# Fitting a minibinder to thioredoxin

The starting design is an 80-residue minibinder that rests its strands and loops against thioredoxin from a Chloroflexota bacterium.

Target: MAEVEYITKNDFETKVLGSELPVLVDFTAAWCGPCKMVSPLVEELAGDWEGKARVYKMDVDSNPNLPVQYGVMGIPALLLFVKGAVAARVAGFKPKKQLLKTFESHL

Starting design: GYLVTLQFKHSKEVEQFIRDAARKHGIRYEIRVEENKDGHLSSVADLWVPSKRTLDAFFEDVREYFTANGLFANIPIEPQ

This is the structural model for those sequences.
């Protein structure tokens, strides 16, 4: 099983919007080259943030409407949800140091 | 000028849209299909864009089409 769970539009309200913890969502697709570079960093964050935030992936090809609702058209895109609202986001590949700088103040 | 490489899920229909949009804006292009290690196919367009003004206009057309059809690209195409 993959270490970072994939969610769908059907899980989103409960697992992301209804979460007691901050939730990072990695919007991704299997054909996407830069997404493969981001995936291991997202796995590291999931480990680093155990107990502090939840981390999920969503396949945009299987779930096209929800990412567009949040203004995602380019992937990879990482969005941090806090109490049901987007608190921060990163578009495209960024190194781990930049991801931590962007997201950790919201945890 | 700019070299922009746009990758999206493999689709002959979307490839044709990209050709038409590139021609509309005077952009030289080459399109190929790539397969990754896991067998997933993508379309890859290399675009030689002469100016930022042309790039912005081209991305406006791409953004409209991709939004209308639930499509995604490997780089940010959202308005800045």
């Amino acid at each position: 099983m993959a270490e970072v769970e994939y969610i769908t539009k059907n899980d989103f309200e409960t697992k992301v919007l209804g979460s007691e913890l901050p939730v990072l969502v990695d919007f991704t697709a299997a054909w996407c080259g830069p997404c493969k570079m981001v995936s291991p960093l997202v796995e590291e964050l999931a480990g680093d943030w155990e107990g502090k935030a939840r981390v999920y992936k969503m396949d945009v090809d299987s779930n096209p409407n929800l990412p567009v609702q949040y203004g995602v058209m380019g992937i990879p895109a990482l969005l941090l949800f806090v109490k049901g609202a987007v608190a921060a986001r990163v578009a495209g590949f960024k190194p781990k140091k930049q991801l931590l700088k962007t997201f950790e103040s919201h945890l | 000028g700019y070299l922009v490489t746009l990758q999206f899920k493999h689709s002959k229909e979307v490839e044709q849209f990209i050709r038409d949009a590139a021609r509309k804006h005077g952009i030289r292009y080459e399109i190929r299909v790539e397969e990754n290690k896991d067998g997933h196919l993508s379309s890859v367009a290399d675009l030689w864009v002469p100016s930022k003004r042309t790039l912005d206009a081209f991305f406006e057309d791409v953004r409209e089409y991709f939004t209308a059809n639930g499509l995604f690209a490997n780089i940010p195409i959202e308005p800045q």

Binder Q7, K9, H40 and S42 gather around target W31, and binder D38 forms a salt bridge with target K36. Binder F72 lies in a hydrophobic patch of target V60, P64, P67, V68, V72, M73 and I75, while binder A73 pairs backbone to backbone with target M73 and I75. All structures and binding effects here are computed and await experimental confirmation. Each variant is built on the best design so far, called the baseline.

## The W31 surface and the hydrophobic patch

Q: True or false: the N36M/P79L variant is predicted to bind less tightly than the baseline.

A: True, it is predicted to bind less tightly. Binder N36 hydrogen-bonds to the backbone of target A30, whereas methionine leans on target W31 and K36. Binder Q7 also loses its bond to target G33. Trading polar contacts for packing may be costly here, although P79L, without a lasting contact before or after, could contribute.

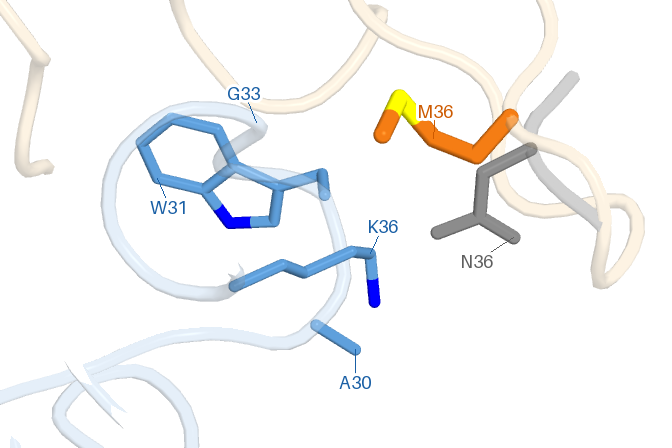
N36M near target A30, W31, G33 and K36, with the old side chain gray, the new one orange and target residues blue. Throughout, dashed lines are the polar contacts of just the one model drawn; only those that persist from model to model count as bonds in the text.

Q: Does Q7I/S42G/T67L/F72A leave predicted binding better or worse?

A: Far worse, with no reliable placement on the target. Alanine lacks the ring that binder F72 sets into the hydrophobic patch, and isoleucine cannot reproduce the hydrogen bonds from binder Q7 to the backbone of target W31 and G33. Either loss could matter, but neither is isolated.

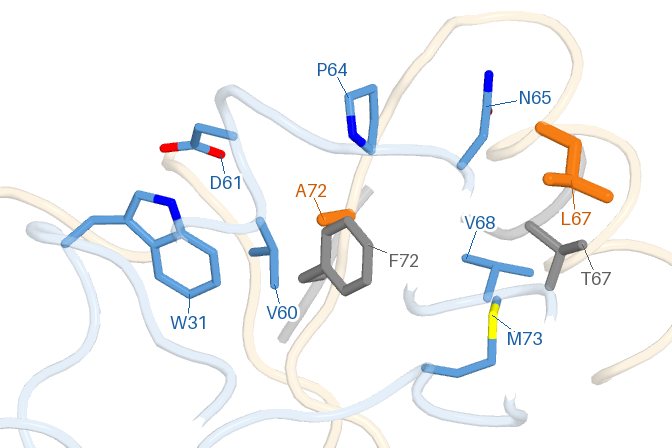
F72A and T67L with target W31, V60, D61, P64, N65, V68 and M73.

Q: What happens to predicted affinity when D38H/P79I is introduced?

A: Predicted affinity falls. Histidine, usually neutral, gives up the salt bridge to target K36, while binder position 79 still makes no lasting contact. The missing charge pair is the likelier cause, and a new backbone hydrogen bond between binder I75 and target I75 does not rescue the variant.

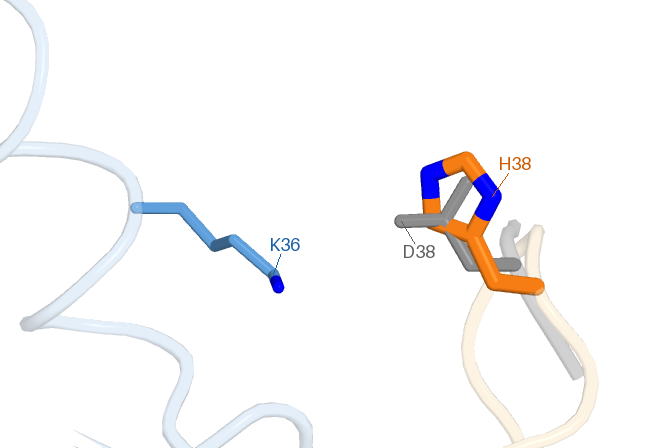
D38H beside target K36.

Q: Would Q7I/R63Y/I75V/E78K be preferred over the baseline for engaging the target?

A: No, the baseline is predicted to bind better. Binder Y63 keeps the contact with target M73, and binder position 75 stays marginal. Binder I7 still touches target W31 but loses glutamine's hydrogen bonds, and binder K78 drops glutamate's bonds to the backbone of target M73 and G74. These polar losses plausibly explain the decline.

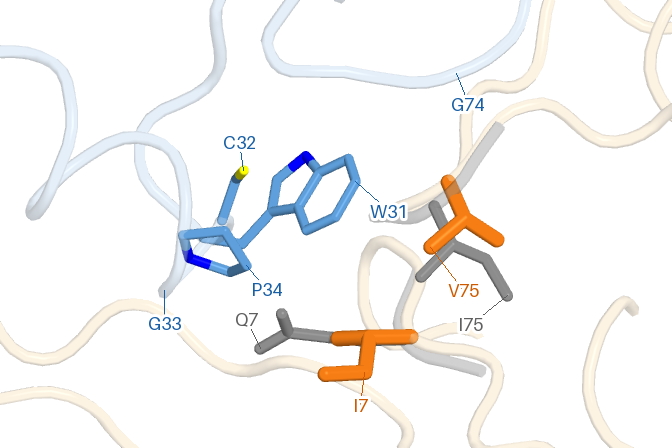
I75V and Q7I with target W31, C32, G33, P34 and G74.

Q: Where does K9Y/F72V/A73T/E78Y land relative to the baseline?

A: Far below it in predicted binding, and no dependable complex emerges. Valine probably cannot span the patch that binder F72 covers. However, the other substitutions alter residues that touch target W31 or bond to the target backbone from M73 to I75, so the blame may be shared.

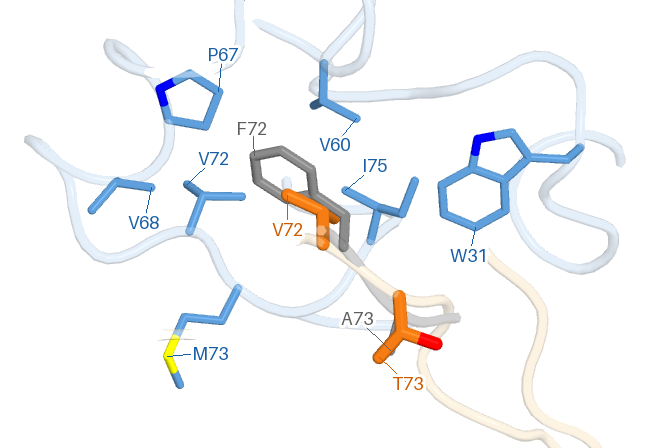
F72V and A73T with target W31, V60, P67, V68, V72, M73 and I75.

Q: Does Q7R/F8I/G70E/E78L disrupt association with the target?

A: Yes, predicted association is severely disrupted, leaving the binder's position uncertain. Binder F8 and G70 only graze the target in the baseline, whereas binder Q7 and E78 hydrogen-bond to its backbone. Arginine may be too long to replace that glutamine, and leucine's side chain cannot form hydrogen bonds.

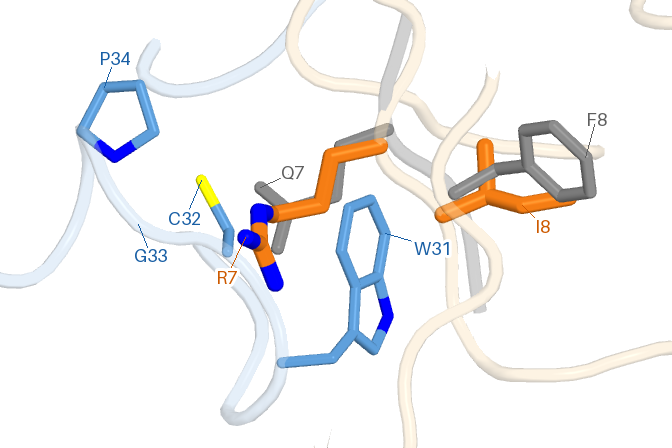
Q7R and F8I, laid onto the earlier design's pose, with target W31, C32, G33 and P34.

## The fourth strand and its surroundings

Q: True or false: the N74A variant is predicted to bind less tightly than the baseline.

A: False; it is predicted to bind more tightly and becomes the baseline. Alanine keeps asparagine's contact with target P34. Binder I75 now settles against target G74 and I75, forming a backbone hydrogen bond with the latter, although binder E78 loses its bond to target M73. The smaller side chain may let the strand seat more comfortably.

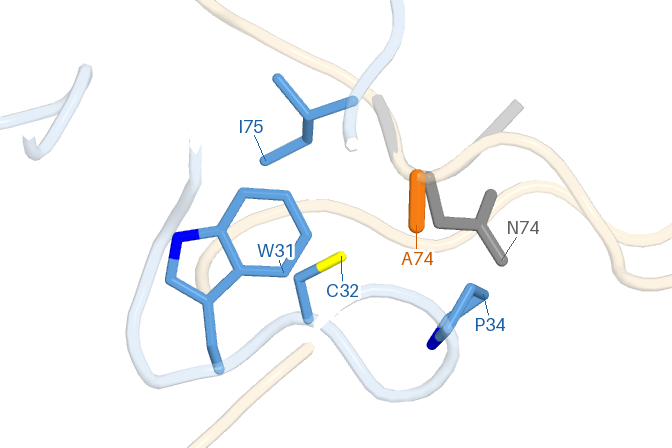
N74A with target W31, C32, P34 and I75.

Q: Is binding expected to be better or worse with N36S/H40P/A73L/I75G?

A: Worse. Glycine gives up binder I75's backbone bond and its packing against target G74, I75, A91 and G92. Binder S36 bonds to target K36 instead of A30, while binder P40 and L73 preserve their predecessors' contacts. The lost isoleucine is a reasonable suspect, though proline could also strain its strand.

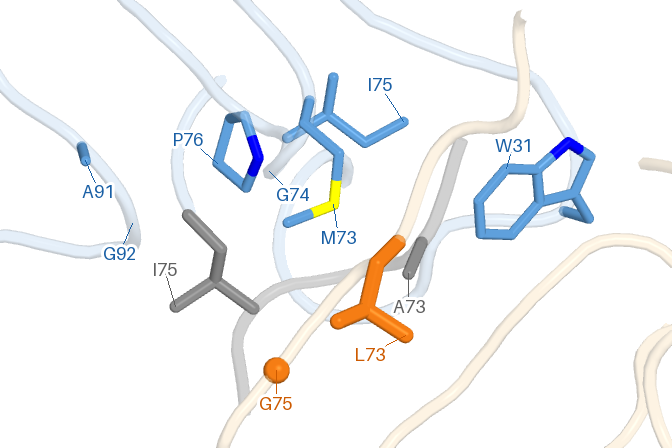
I75G and A73L with target W31, M73, G74, I75, P76, A91 and G92.

Q: How does computed affinity respond to K9F/S42L?

A: It falls sharply, and no trustworthy bound arrangement is found. Binder K9 and S42 both lie against target W31 in the baseline. Hydrophobic replacements might seem natural beside tryptophan, but these bulkier side chains may crowd its ring or each other.

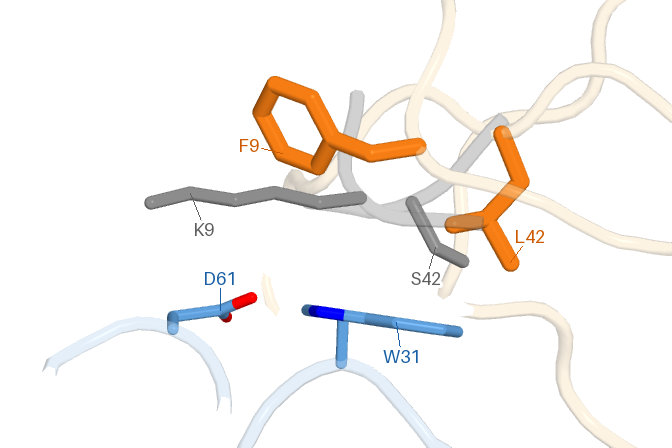
K9F and S42L with target W31 and D61.

Q: Would K9V/F72A/A74S/I77E be a better choice than the baseline?

A: No, the baseline is predicted to bind far better, and the variant cannot be placed with confidence. The binder's F72 ring disappears again, and a charge replaces binder I77, which lies against nonpolar target P34, M37 and F93. Both plausibly cost hydrophobic packing, though the substitutions facing target W31 and P34 may contribute.

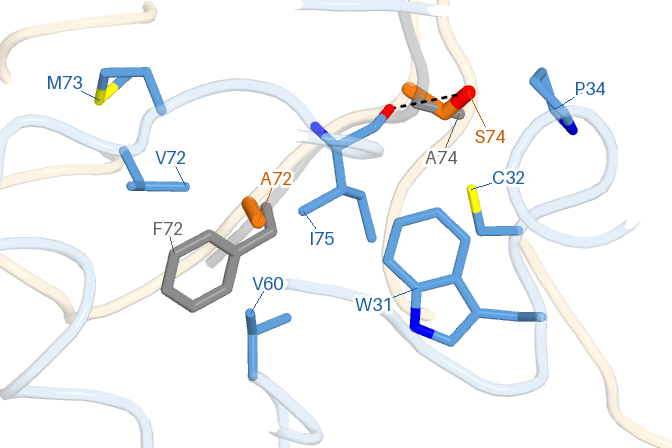
F72A and A74S with target W31, C32, P34, V60, V72, M73 and I75.

## The second helix and the loops

Q: Where does A68P land relative to the baseline?

A: On par in predicted binding, so the baseline stays. Neither alanine nor proline makes a lasting target contact here. Proline often disturbs helices, but this position near the end of the binder's second helix appears to tolerate it.

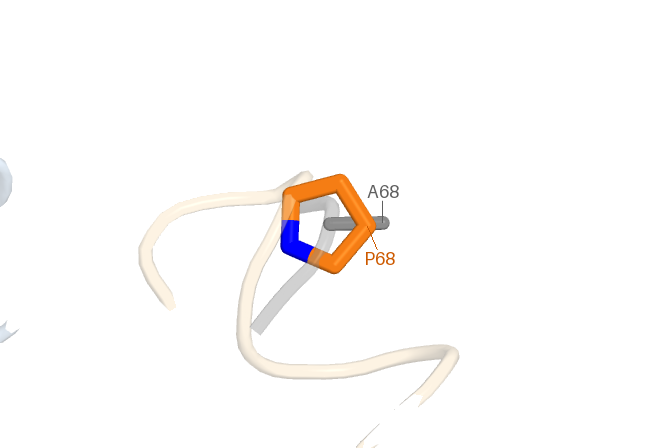
A68P, with no target residue close enough to be drawn.

Q: Does Q7L/F72Y/A74P/I75Y disrupt association with the target?

A: Yes, modelled association is much weaker, with no clear binding geometry. Leucine cannot supply binder Q7's side-chain hydrogen bonds, and binder Y72 would bring a hydroxyl to the hydrophobic patch. Proline and a bulky tyrosine may also distort the fourth strand. These effects cannot be separated.

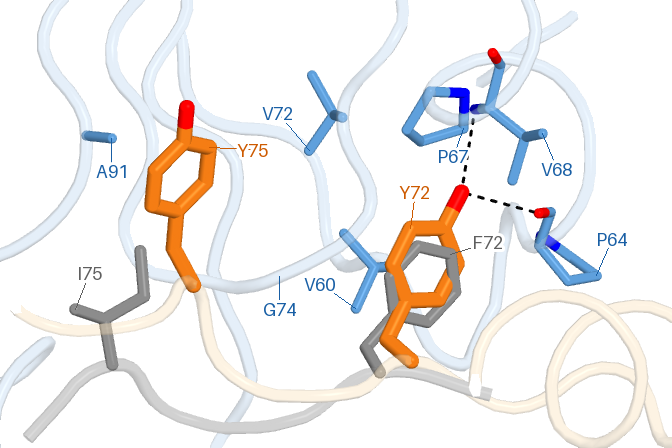
F72Y and I75Y with target V60, P64, P67, V68, V72, G74 and A91.

Q: True or false: K37E/D38E/H40Y/G70L is predicted to bind less tightly than the baseline.

A: False; predicted binding is tighter, and all four substitutions are carried forward. Binder L70 rests against target P64 and V68, where glycine only brushes P64. Binder E38 retains the salt bridge to target K36, binder Y40 still covers target A30 and W31, and binder position 37 remains without a lasting contact. Wider hydrophobic coverage is an appealing explanation, but leucine is not tested alone.

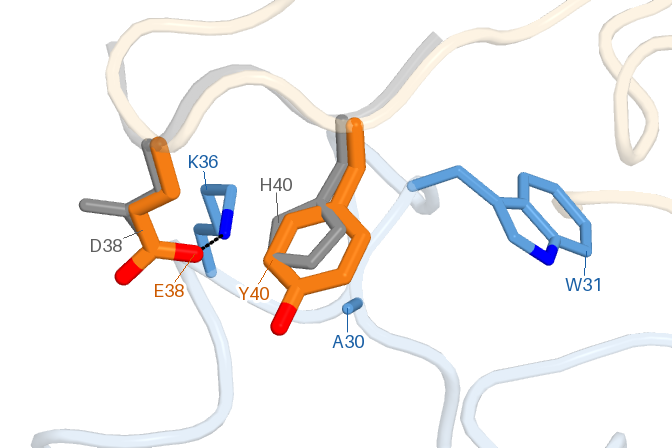
H40Y and D38E with target A30, W31 and K36.

## The rim and center of the interface

Q: Does Y40L/S42T/R63H/I77F leave predicted binding better or worse?

A: Worse. Binder L40, H63 and F77 touch the same target residues as their predecessors, and binder T42 swaps packing against target W31 for a hydrogen bond to its backbone. Meanwhile, the unchanged binder Q7 loses its hold on target W31 and G33. That indirect loss may outweigh the new bond.

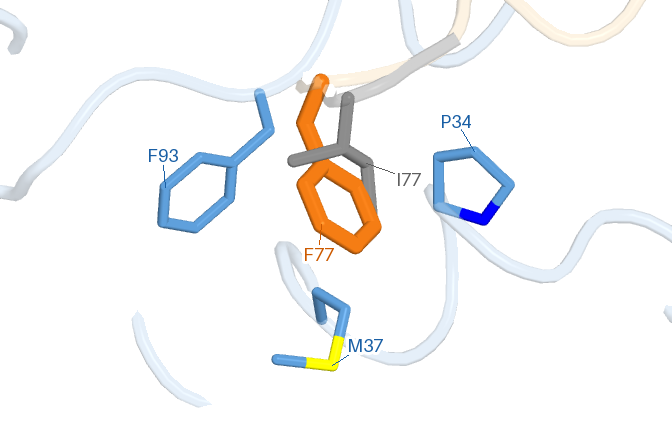
I77F with target P34, M37 and F93.

Q: What happens to predicted affinity when Q16R/P76E is introduced?

A: Predicted affinity rises, and this variant becomes the baseline. Neither position holds a lasting target contact just before or after the change. Binder Q7 gains contact with target C32 and binder F72 regains target I75, while binder I75 loses its backbone bond and some packing. The contacts do not clearly explain the gain.

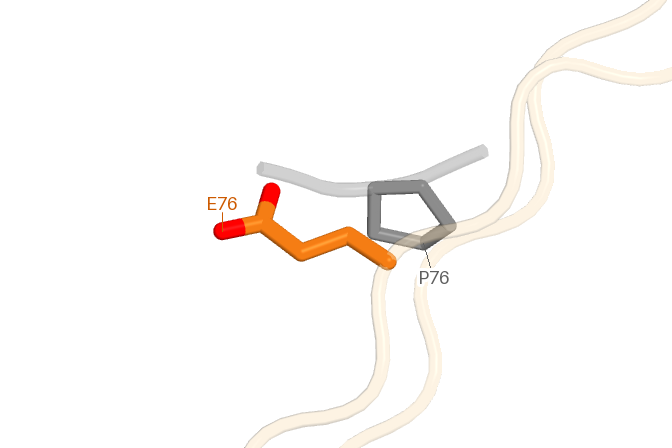
P76E, with no target residue near enough to be drawn.

Q: Would Q7F/E38K/L70H/I75V be preferred over the baseline?

A: No, the baseline is expected to bind far better. Binder F7 touches target P34 instead of bonding to the target backbone, and binder K38 loses the salt bridge, presumably because target K36 is also positive. Binder H70 keeps target V68 but loses P64, and binder V75 only skims the target. Several losses probably add up.

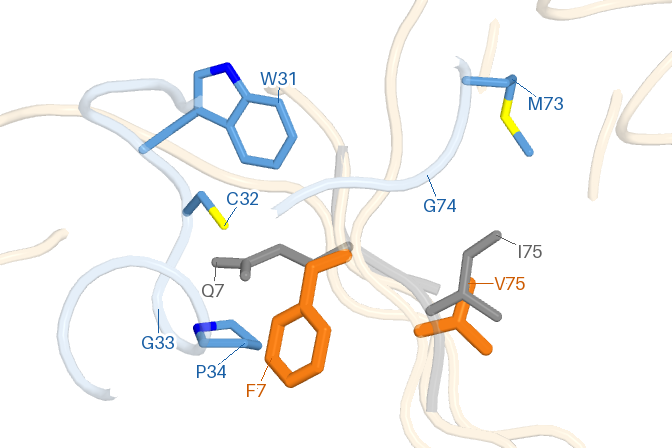
Q7F and I75V with target W31, C32, G33, P34, M73 and G74.

Q: Where does A73E land relative to the baseline?

A: Far below it in predicted binding, with no reliable docking position. Binder A73 bonds through its backbone to target M73 and I75. Leucine keeps those bonds in an earlier variant, so size alone seems an unlikely cause. More probably, glutamate's charge is costly to bury in this nonpolar setting.

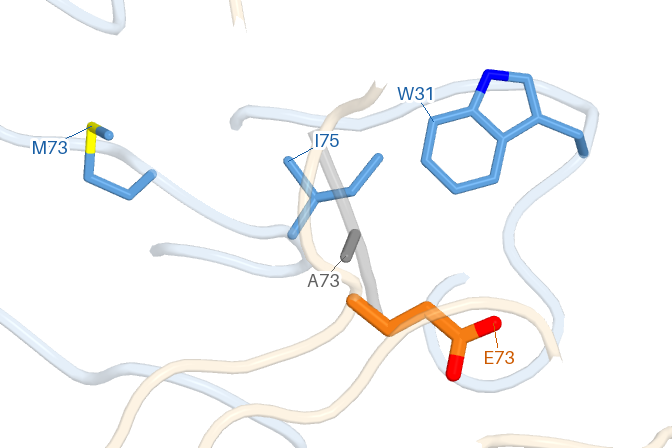
A73E with target W31, M73 and I75.

## The whole interface

The best design carries Q16R/K37E/D38E/H40Y/G70L/N74A/P76E. It is predicted to bind far better than the starting design, and its interface is modelled with confidence.

Final design: GYLVTLQFKHSKEVERFIRDAARKHGIRYEIRVEENEEGYLSSVADLWVPSKRTLDAFFEDVREYFTANLLFAAIEIEPQ

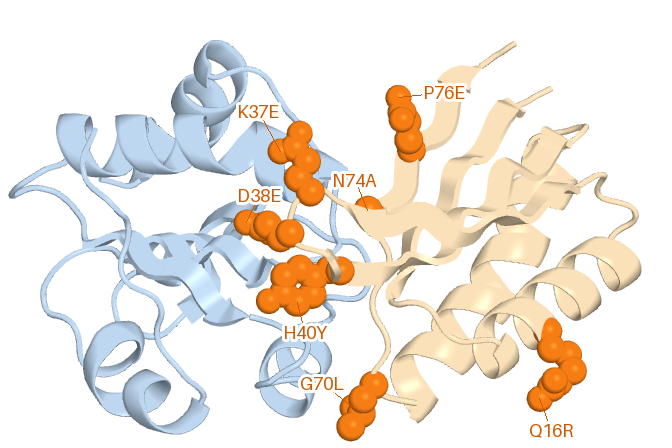
The final complex, with the target pale blue, the binder pale orange and side chains that differ from the start as orange spheres.

At the target's hydrophobic patch, the predictions favor phenylalanine at binder position 72, followed by small alanines at 73 and 74, the former pairing with the target backbone. Binder L70 extends the coverage, and binder R63 and F66 rest against target M73. Every variant replacing binder F72 fares far worse, though always alongside other substitutions.

Around target W31, they favor mixed chemistry: binder Q7 and N36 for hydrogen bonds to the target backbone, binder K9, Y40 and a small S42 against the tryptophan, and an acidic binder residue 38 facing target K36. Binder R16 and E76 are favored as a pair, for unclear reasons.

The predictions argue most directly against glutamate at binder position 73. With less certainty about individual causes, they also discourage shrinking binder F72, making binder Q7 hydrophobic, removing the negative charge at binder position 38, or adding bulk at binder positions 9 and 42 together.